The target was a two-component response regulator from Sporocytophaga, or possibly one domain of it. Its binding site was made mostly of loops, with helices at the edges, and mixed acidic, basic and nonpolar side chains.

Target sequence: MEKFKSILLIEDDDICNFITTKFFSRYQISEQLHSVKDGEQALDFLRSQNDKPSFPQIILLDLFMPIMDGFEFLEEFNQIKGSLCQSPEIIVLTVTTRNKDLERAKNLGVKTILHKPFNHSYIVHLKTLIPKTNN

The starting design was an 83-residue minibinder with this sequence: SEEIEEMLRIFEEEYKKIPEDASLEQFYLMLEKLGKNSISDYREILKKQGVPKEEIKKKLKELKKKLDKKKKELLKEHMKKNQ

Predicted starting complex, target first:
Amino acid sequence: MEKFKSILLIEDDDICNFITTKFFSRYQISEQLHSVKDGEQALDFLRSQNDKPSFPQIILLDLFMPIMDGFEFLEEFNQIKGSLCQSPEIIVLTVTTRNKDLERAKNLGVKTILHKPFNHSYIVHLKTLIPKTNN
Amino acid sequence: SEEIEEMLRIFEEEYKKIPEDASLEQFYLMLEKLGKNSISDYREILKKQGVPKEEIKKKLKELKKKLDKKKKELLKEHMKKNQ
């Protein structure tokens, strides 16, 4: 069964982290699921895993976090993405319904915003993003 | 701080608007939404006040710790009501 090799979850809430991790385990969507609690840790992870098999193919990003929030992460990511060996897909996963926050994320280059809770249709969508084995 | 206590007071006023018959998952997601909004709102207040970035991080970490404690208490209480 095709899976992502690596997904990065950026989520500061322990309960949400647990729920998301259990959901991904149930559907067996990735070989590795890494989690960090803020944007600074996320940037550190991306730099340390650059050009390695553990580099994430998908980043699930929460917008509101206390250290470096998701907007700050997006700004910093946009500055470094040209130097990365891989181009991860960033997907915002959020509880917010404030239009200003959603538009701000889109203006920073986010193409996909999913609202909590996870559901089966989100898994179907994520599976379309799994790189195909052509070799 | 007095600012963090005011943010907590607002959070406590808002959570009472969550339906008492909400499912456990719905109740928690609504608490998360309120907590995330509190963090976002406080960050903007601190930025407008010109607070240095490292001090903003410290204040938001303190707020998050108190919000997490309160969310856990409210979640436990909701579980008891809906058992």
């Amino acid at each position: 069964m095709e899976k992502f090799k690596s997904i990065l979850l950026i989520e500061d809430d322990d309960i949400c982290n647990f729920i998301t991790t259990k959901f991904f385990s149930r559907y067996q969507i990735s070989e590795q699921l890494h989690s960090v609690k803020d944007g600074e840790q996320a940037l550190d992870f991306l730099r340390s895993q650059n050009d390695k098999p553990s580099f994430p193919q998908i980043i699930l990003l929460d917008l509101f976090m206390p250290i470096m929030d998701g907007f700050e992460f997006l700004e910093e990511f946009n500055q470094i993405k040209g130097s990365l060996c891989q181009s991860p897909e960033i997907i915002v996963l959020t509880v917010t319904t404030r239009n200003k926050d959603l538009e701000r994320a889109k203006n920073l280059g986010v193409k996909t915003i999913l609202h909590k809770p996870f559901n089966h249709s989100y898994i179907v969508h994520l599976k379309t993003l799994i790189p195909k084995t052509n070799n | 701080s007095e600012e963090i206590e005011e943010m907590l007071r607002i959070f406590e006023e808002e959570y009472k608007k969550i339906p008492e018959d909400a499912s456990l998952e719905q109740f928690y997601l609504m608490l998360e939404k309120l907590g995330k909004n509190s963090i976002s709102d406080y960050r903007e207040i601190l930025k407008k006040q010109g607070v240095p970035k490292e001090e903003i991080k410290k204040k938001l970490k303190e707020l998050k710790k108190k919000l997490d404690k309160k969310k856990k208490e409210l979640l436990k209480e909701h579980m008891k009501k809906n058992q």

On the target, Glu11, Asp12, Asp13 and Asp62 formed an acidic cluster beside a helix carrying Ile15, Cys16 and Ile19. Loops spanning Phe64 to Asp69, Val95 to Arg98 and Lys116 to Phe118 supplied most of the remaining surface, which the binder met with its second and third helices.

All structures and changes in binding came from computation, and none was measured. Each design was made from the best one so far, called the parent, and compared with it.

## Design 1: Tyr28Phe/Met30Gln

Tyr28Phe/Met30Gln was predicted to be a neutral change. In the binder's second helix, Tyr28 had hydrogen-bonded to target Asp13 and rested against Asp13, Ile15 and Cys16. Phenylalanine, which lacks the hydroxyl, gave up Asp13 and lay against target Ile15, Cys16 and Ile19. Neither methionine nor glutamine at binder position 30 made lasting contact with the target. The starting design remained the parent.

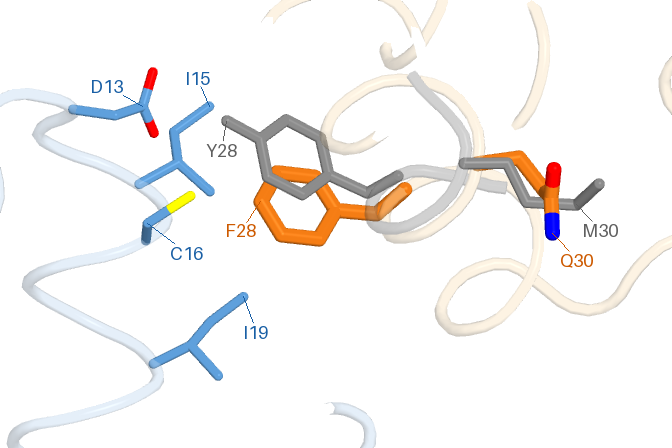
Tyr28Phe/Met30Gln near target Asp13, Ile15, Cys16 and Ile19, with old side chains in gray, new ones in orange and target residues in blue. Throughout, dashed lines are the polar contacts of just the one model drawn; some don't hold up in repeat predictions, and the text doesn't count them.

## Design 2: Tyr28Phe

With Tyr28Phe alone in place, the target was predicted to be engaged about as well as by the parent. The ring again traded target Asp13 for Ile19, and binder Lys64 no longer leaned against target Asp12. The added nonpolar contact may have roughly paid for the lost hydrogen bond. The mutation was not kept.

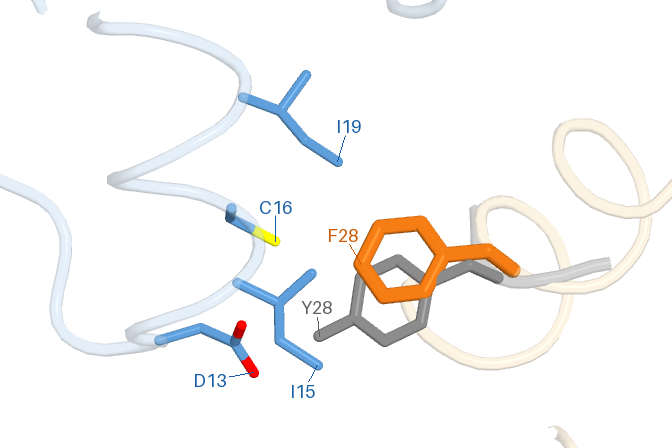
Tyr28Phe with target Asp13, Ile15, Cys16 and Ile19.

## Design 3: Glu32Val/Lys33Leu

Computed binding after Glu32Val/Lys33Leu was about the same. Binder Glu32, in the second helix, had mixed surroundings: it formed a salt bridge with target Lys116 and touched Cys16 and Val95, but also sat near the like charges of Glu11 and Asp62. Valine removed both attraction and repulsion, and reached only Cys16.

Next door, binder Lys33 had lain against target Val95 and hydrogen-bonded to Thr97, whereas leucine kept only the Val95 contact. Gains and losses may have cancelled, and the parent stayed.

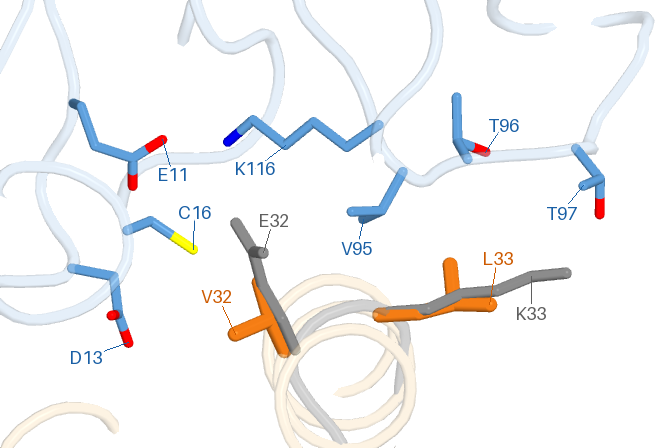
Glu32Val/Lys33Leu with target Glu11, Asp13, Cys16, Val95, Thr97 and Lys116.

## Design 4: Tyr28Phe/Leu29Phe

For the Tyr28Phe/Leu29Phe variant, binding was expected to stay level with the parent. Binder Phe28 settled against target Ile15, Cys16 and Ile19 as before. Binder Leu29 had rested on target Lys116 and Pro117, and the larger phenylalanine met the same residues. Aromatic rings often sit well against proline, but no advantage showed here, and the pair was not adopted.

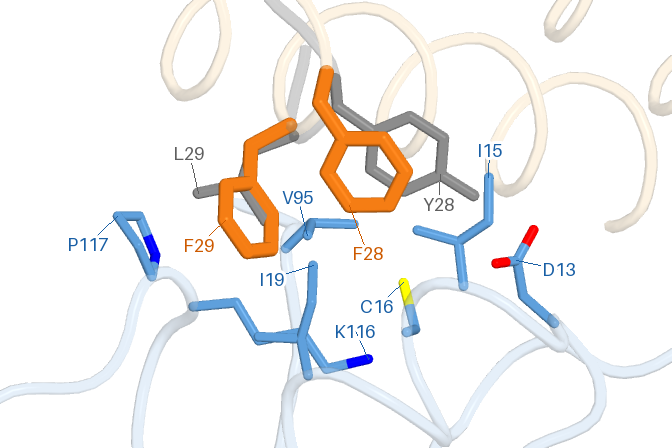
Tyr28Phe/Leu29Phe with target Asp13, Ile15, Cys16, Ile19, Lys116 and Pro117.

## Design 5: Leu29Phe

The model suggested that Leu29Phe alone left affinity about where it was. The ring kept leucine's contacts with target Lys116 and Pro117 and extended to Ile19. Binder Tyr28 also reached Ile19 and gained a hydrogen bond to the backbone of target Cys16. These extra contacts brought no clear predicted benefit, so the parent was unchanged.

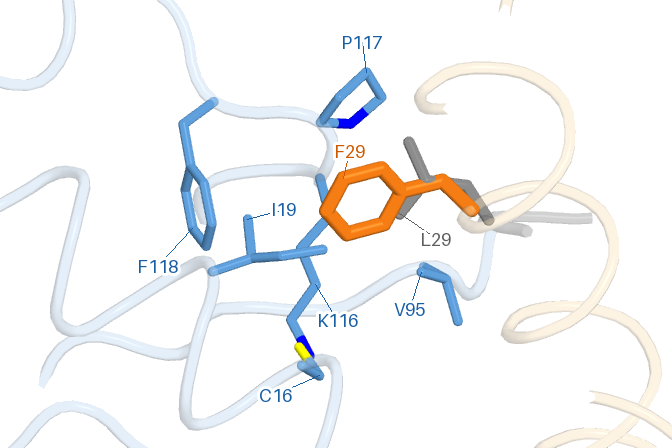
Leu29Phe with target Cys16, Ile19, Lys116, Pro117 and Phe118.

## Design 6: Ile39Thr

The takeaway for Ile39Thr was that predicted binding held steady. Ile39, in the binder's second helix, had only grazed target Met65 and Pro66, and the smaller, more polar threonine made no consistent contact. So peripheral a residue probably had little to lose. The mutation was left behind.

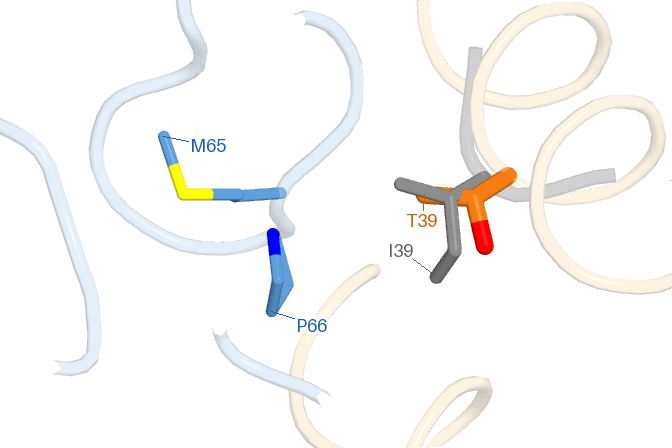
Ile39Thr with target Met65 and Pro66.

## Design 7: Lys33Gln/Lys36Tyr

Lys33Gln/Lys36Tyr was probably neutral, according to the prediction. Binder Lys36 had formed salt bridges with target Glu11, Asp12 and Asp62, and had both touched Phe64 and hydrogen-bonded to its backbone. Tyrosine abandoned the acidic cluster, lay against target Phe64, Thr96 and Asp101, and hydrogen-bonded to Asp101. Binder Gln33 stayed against target Val95 and bonded to its backbone in place of Thr97.

The binder also moved on the target. Among other changes, its Arg43 lost hydrogen bonds to the backbone of target Met65 and Pro66, while its Asn37 gained one to target Arg98. New contacts seemed to replace the old, though the effects of the two mutations could not be separated. Neither was kept.

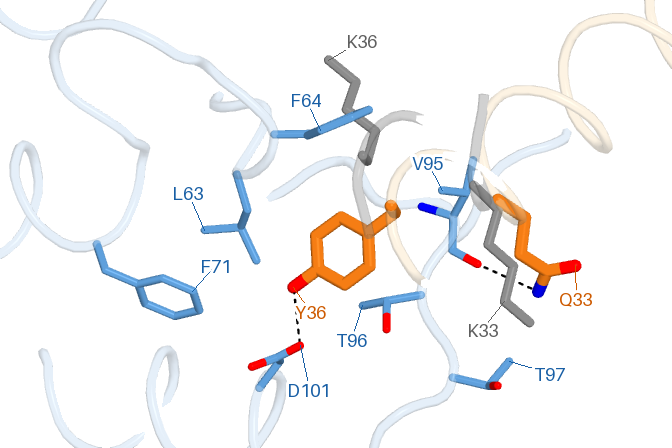
Lys33Gln/Lys36Tyr with target Phe64, Val95, Thr96, Thr97 and Asp101.

## Design 8: Lys33Leu

With Lys33Leu in place, the target was predicted to be engaged less well than by the parent. Leucine still touched target Val95 but could not hydrogen-bond to Thr97, and binder Arg43 lost its bond to the backbone of target Pro66. The polar tip of lysine therefore seemed useful, and the mutation was rejected. Since the same mutation had been tolerated in design 3, Glu32Val had probably offset its cost there.

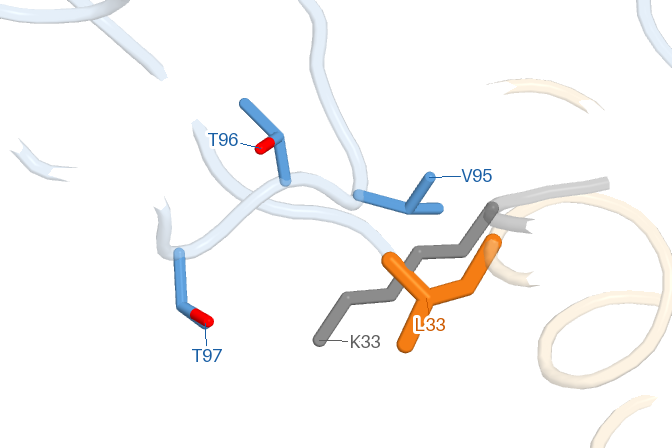
Lys33Leu with target Val95, Thr96 and Thr97.

## Design 9: Glu32Gln/Lys33Val

Predicted binding after Glu32Gln/Lys33Val was weaker. The binder could not be placed reliably on the target, so there were no new contacts to interpret. Chemically, glutamine could not preserve the salt bridge to target Lys116, nor valine the hydrogen bond to target Thr97. Either mutation or both could have been responsible, and the pair was discarded.

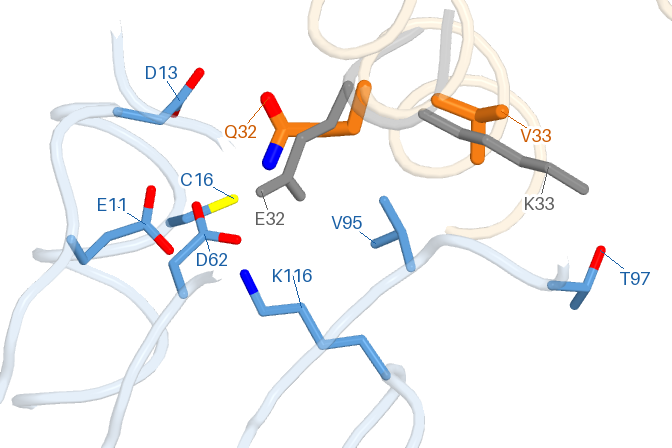
Glu32Gln/Lys33Val with target Glu11, Cys16, Asp62, Val95, Thr97 and Lys116.

## Design 10: Asp68Tyr

For Asp68Tyr, binding was expected to decrease relative to the parent. Asp68, in the binder's third helix, had sat near the like charge of target Asp13. Tyrosine removed that apparent repulsion and only brushed target Asp14 and Ile15. The contacts did not explain the decline, and aspartate was retained.

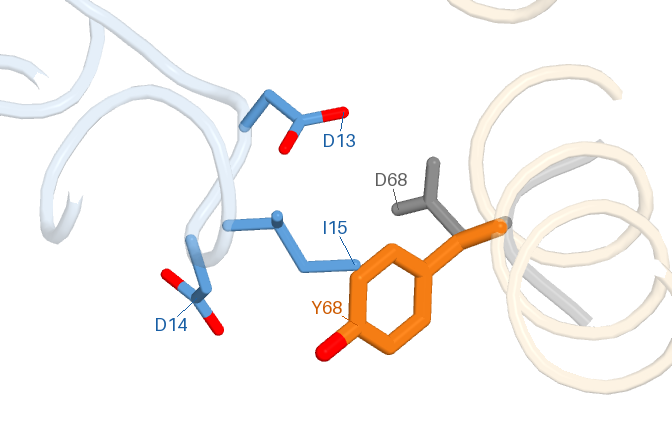
Asp68Tyr with target Asp13, Asp14 and Ile15.

## Design 11: Lys57Ile/Lys64Thr

The model suggested that Lys57Ile/Lys64Thr left affinity roughly unchanged. In the binder's third helix, Lys57 had formed a salt bridge with target Glu40, and Lys64 with target Asp12. Both bridges disappeared, but Ile57 still touched target Ile67 and Thr64 still touched target Pro66. Binder Lys72 also came against target Ile15. The bridges may have been worth little, as is common where water competes for the charges. The parent stayed.

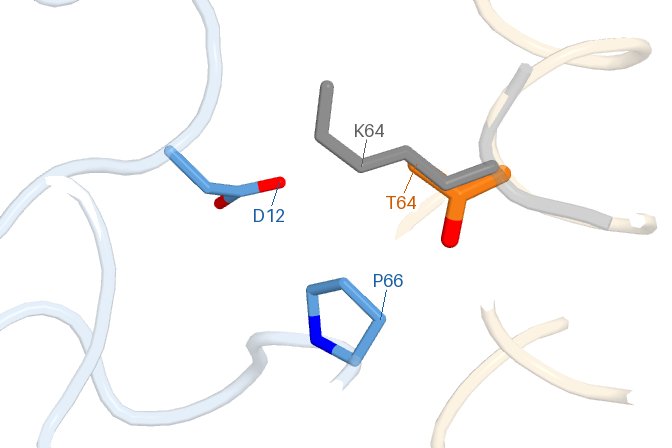
Lys64Thr with target Asp12 and Pro66.

## Design 12: Lys33Asp

For Lys33Asp, the takeaway was that predicted binding deteriorated. No dependable bound arrangement emerged, so any explanation was tentative. Aspartate is short and negative, and might have been unable to span target Val95 and reach Thr97 as lysine had. It also brought more negative charge to a largely acidic site. The binder kept Lys33.

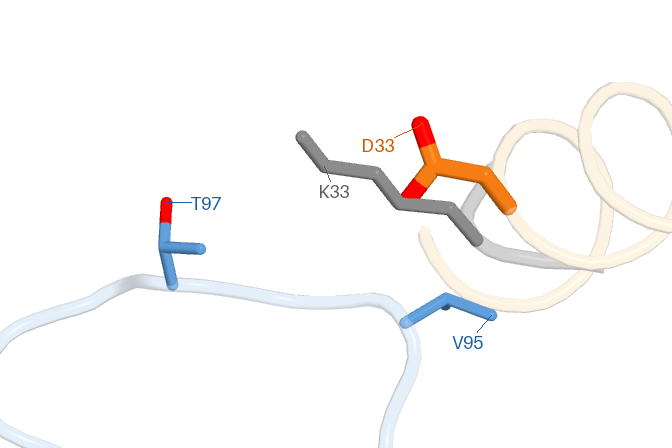
Lys33Asp with target Val95 and Thr97.

## Design 13: Glu32Leu

Glu32Leu was predicted to give a far better binder. Leucine gave up the salt bridge to target Lys116 but ended the repulsion from Glu11 and Asp62, and it nestled against Asp13, Cys16 and Val95. Binder Tyr28 also gained a hydrogen bond to the backbone of target Cys16.

The likely lesson was that a salt bridge can be a poor bargain when it holds a carboxylate among other acids and nonpolar groups. Leucine also reached further than valine, which had touched only Cys16, although valine and glutamine were tried here only alongside mutations at binder position 33. This design became the parent.

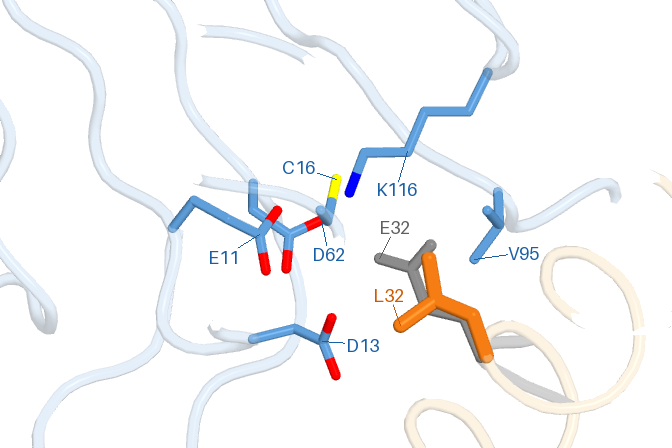
Glu32Leu with target Glu11, Asp13, Cys16, Asp62, Val95 and Lys116.

## Design 14: Tyr28Phe/Leu29Phe

With Tyr28Phe/Leu29Phe added to the Leu32 parent, the target was predicted to be engaged better. Binder Phe28 lost tyrosine's hydrogen bonds to target Asp13 and Cys16, kept touching Ile15 and Cys16, and added Ile19. Binder Phe29 retained target Lys116 and Pro117 and reached Phe118, although that contact did not persist in later models. Binder Lys36 also no longer sat near the like charge of target Lys116.

The same pair had been neutral in design 4, so its value appeared to depend on Leu32, perhaps because the three side chains formed a continuous nonpolar patch. Neither mutation was tested alone on this parent, and both were carried forward.

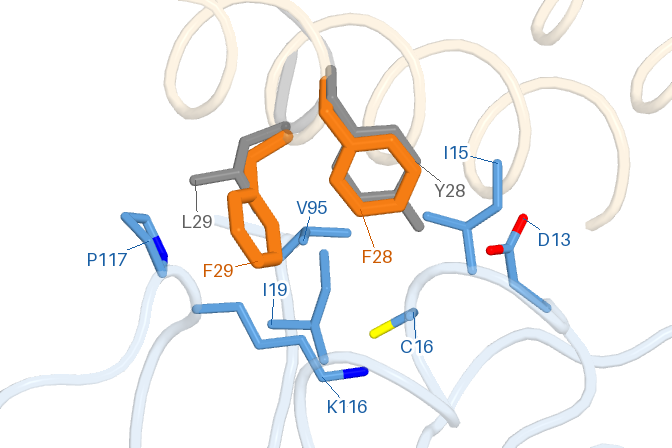
Tyr28Phe/Leu29Phe with target Asp13, Ile15, Cys16, Ile19, Lys116 and Pro117.

## Design 15: Asn37Tyr

Computed binding after Asn37Tyr was stronger. Asn37, in the binder's second helix, had touched and hydrogen-bonded to target Arg98 alone. Tyrosine spread across target Phe64, Thr96 and Arg98, and hydrogen-bonded to Thr96 and the backbone of Thr97. Elsewhere, binder Arg43 replaced binder Lys53 in a salt bridge with target Glu72.

A broad ring with a polar tip plausibly suited this spot, where nonpolar surface lay beside hydrogen-bonding groups. This design became the parent.

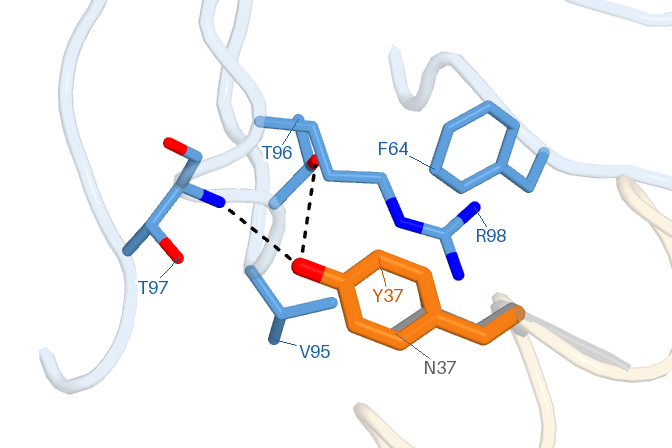
Asn37Tyr with target Phe64, Val95, Thr96, Thr97 and Arg98.

## Design 16: Phe29Tyr

For Phe29Tyr, binding was expected to stay level with the parent. Both rings rested on target Lys116 and Pro117, and the added hydroxyl found no hydrogen-bonding partner on the target. Binder Lys36 again came near target Lys116, without evident cost. Phenylalanine was retained.

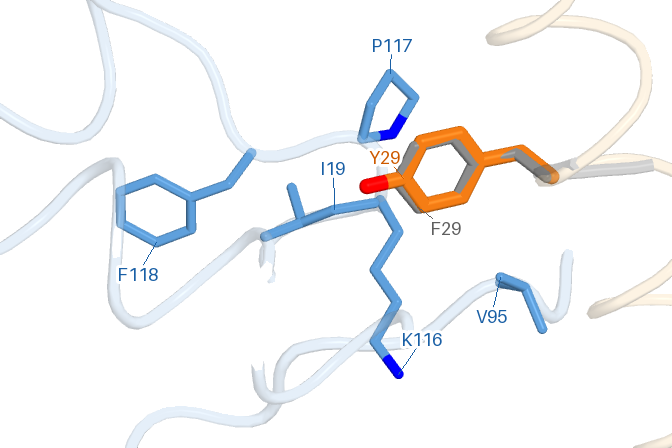
Phe29Tyr with target Ile19, Val95, Lys116, Pro117 and Phe118.

## The final design and what the target wanted

The best design overall was design 15, carrying Tyr28Phe/Leu29Phe/Glu32Leu/Asn37Tyr. It was predicted to bind far better than the starting design, and its interface was modelled with confidence.

Final sequence: SEEIEEMLRIFEEEYKKIPEDASLEQFFFMLLKLGKYSISDYREILKKQGVPKEEIKKKLKELKKKLDKKKKELLKEHMKKNQ

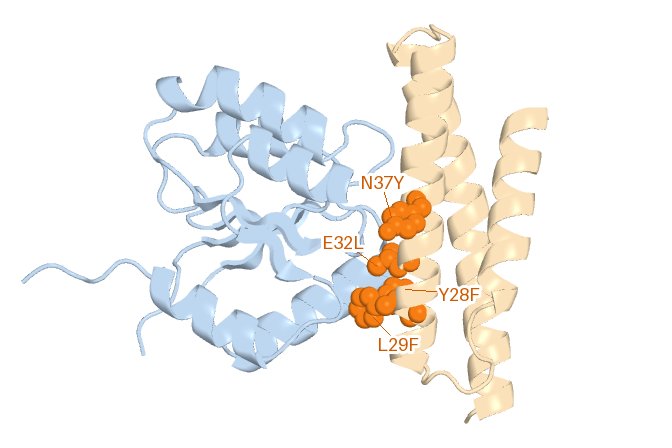
The whole final complex, with the target in pale blue, the binder in pale orange and the side chains that differ from the start as orange spheres.

The predictions favored an interface carried by the binder's second helix. Position 32 mattered most, preferring leucine against target Cys16 and Val95. With that in place, paired aromatic rings were favored: phenylalanine at binder position 28 against target Ile15, Cys16 and Ile19, and phenylalanine or tyrosine at 29 against target Lys116 and Pro117. Binder position 37 favored tyrosine, which could both cover target Phe64 and hydrogen-bond to the loop at Thr96 and Thr97.

Polar residues completed the modelled interface. Binder position 33 favored lysine, long enough to cross target Val95 and bond to Thr97. Binder Lys36 served the acidic cluster, though a tyrosine there was tolerated alongside Gln33. Binder Asp41 paired with target Arg98, and binder Arg43 with target Asp69 and Glu72, but neither was varied. Binder positions 30, 39, 57 and 64 seemed forgiving of the substitutions tried.

The predictions argued against glutamate at binder position 32, leucine or aspartate at 33, the Gln32/Val33 pair and tyrosine at 68. Removing a like charge was not sufficient in itself, and the largest predicted gain came where the replacement also fitted the target's surface.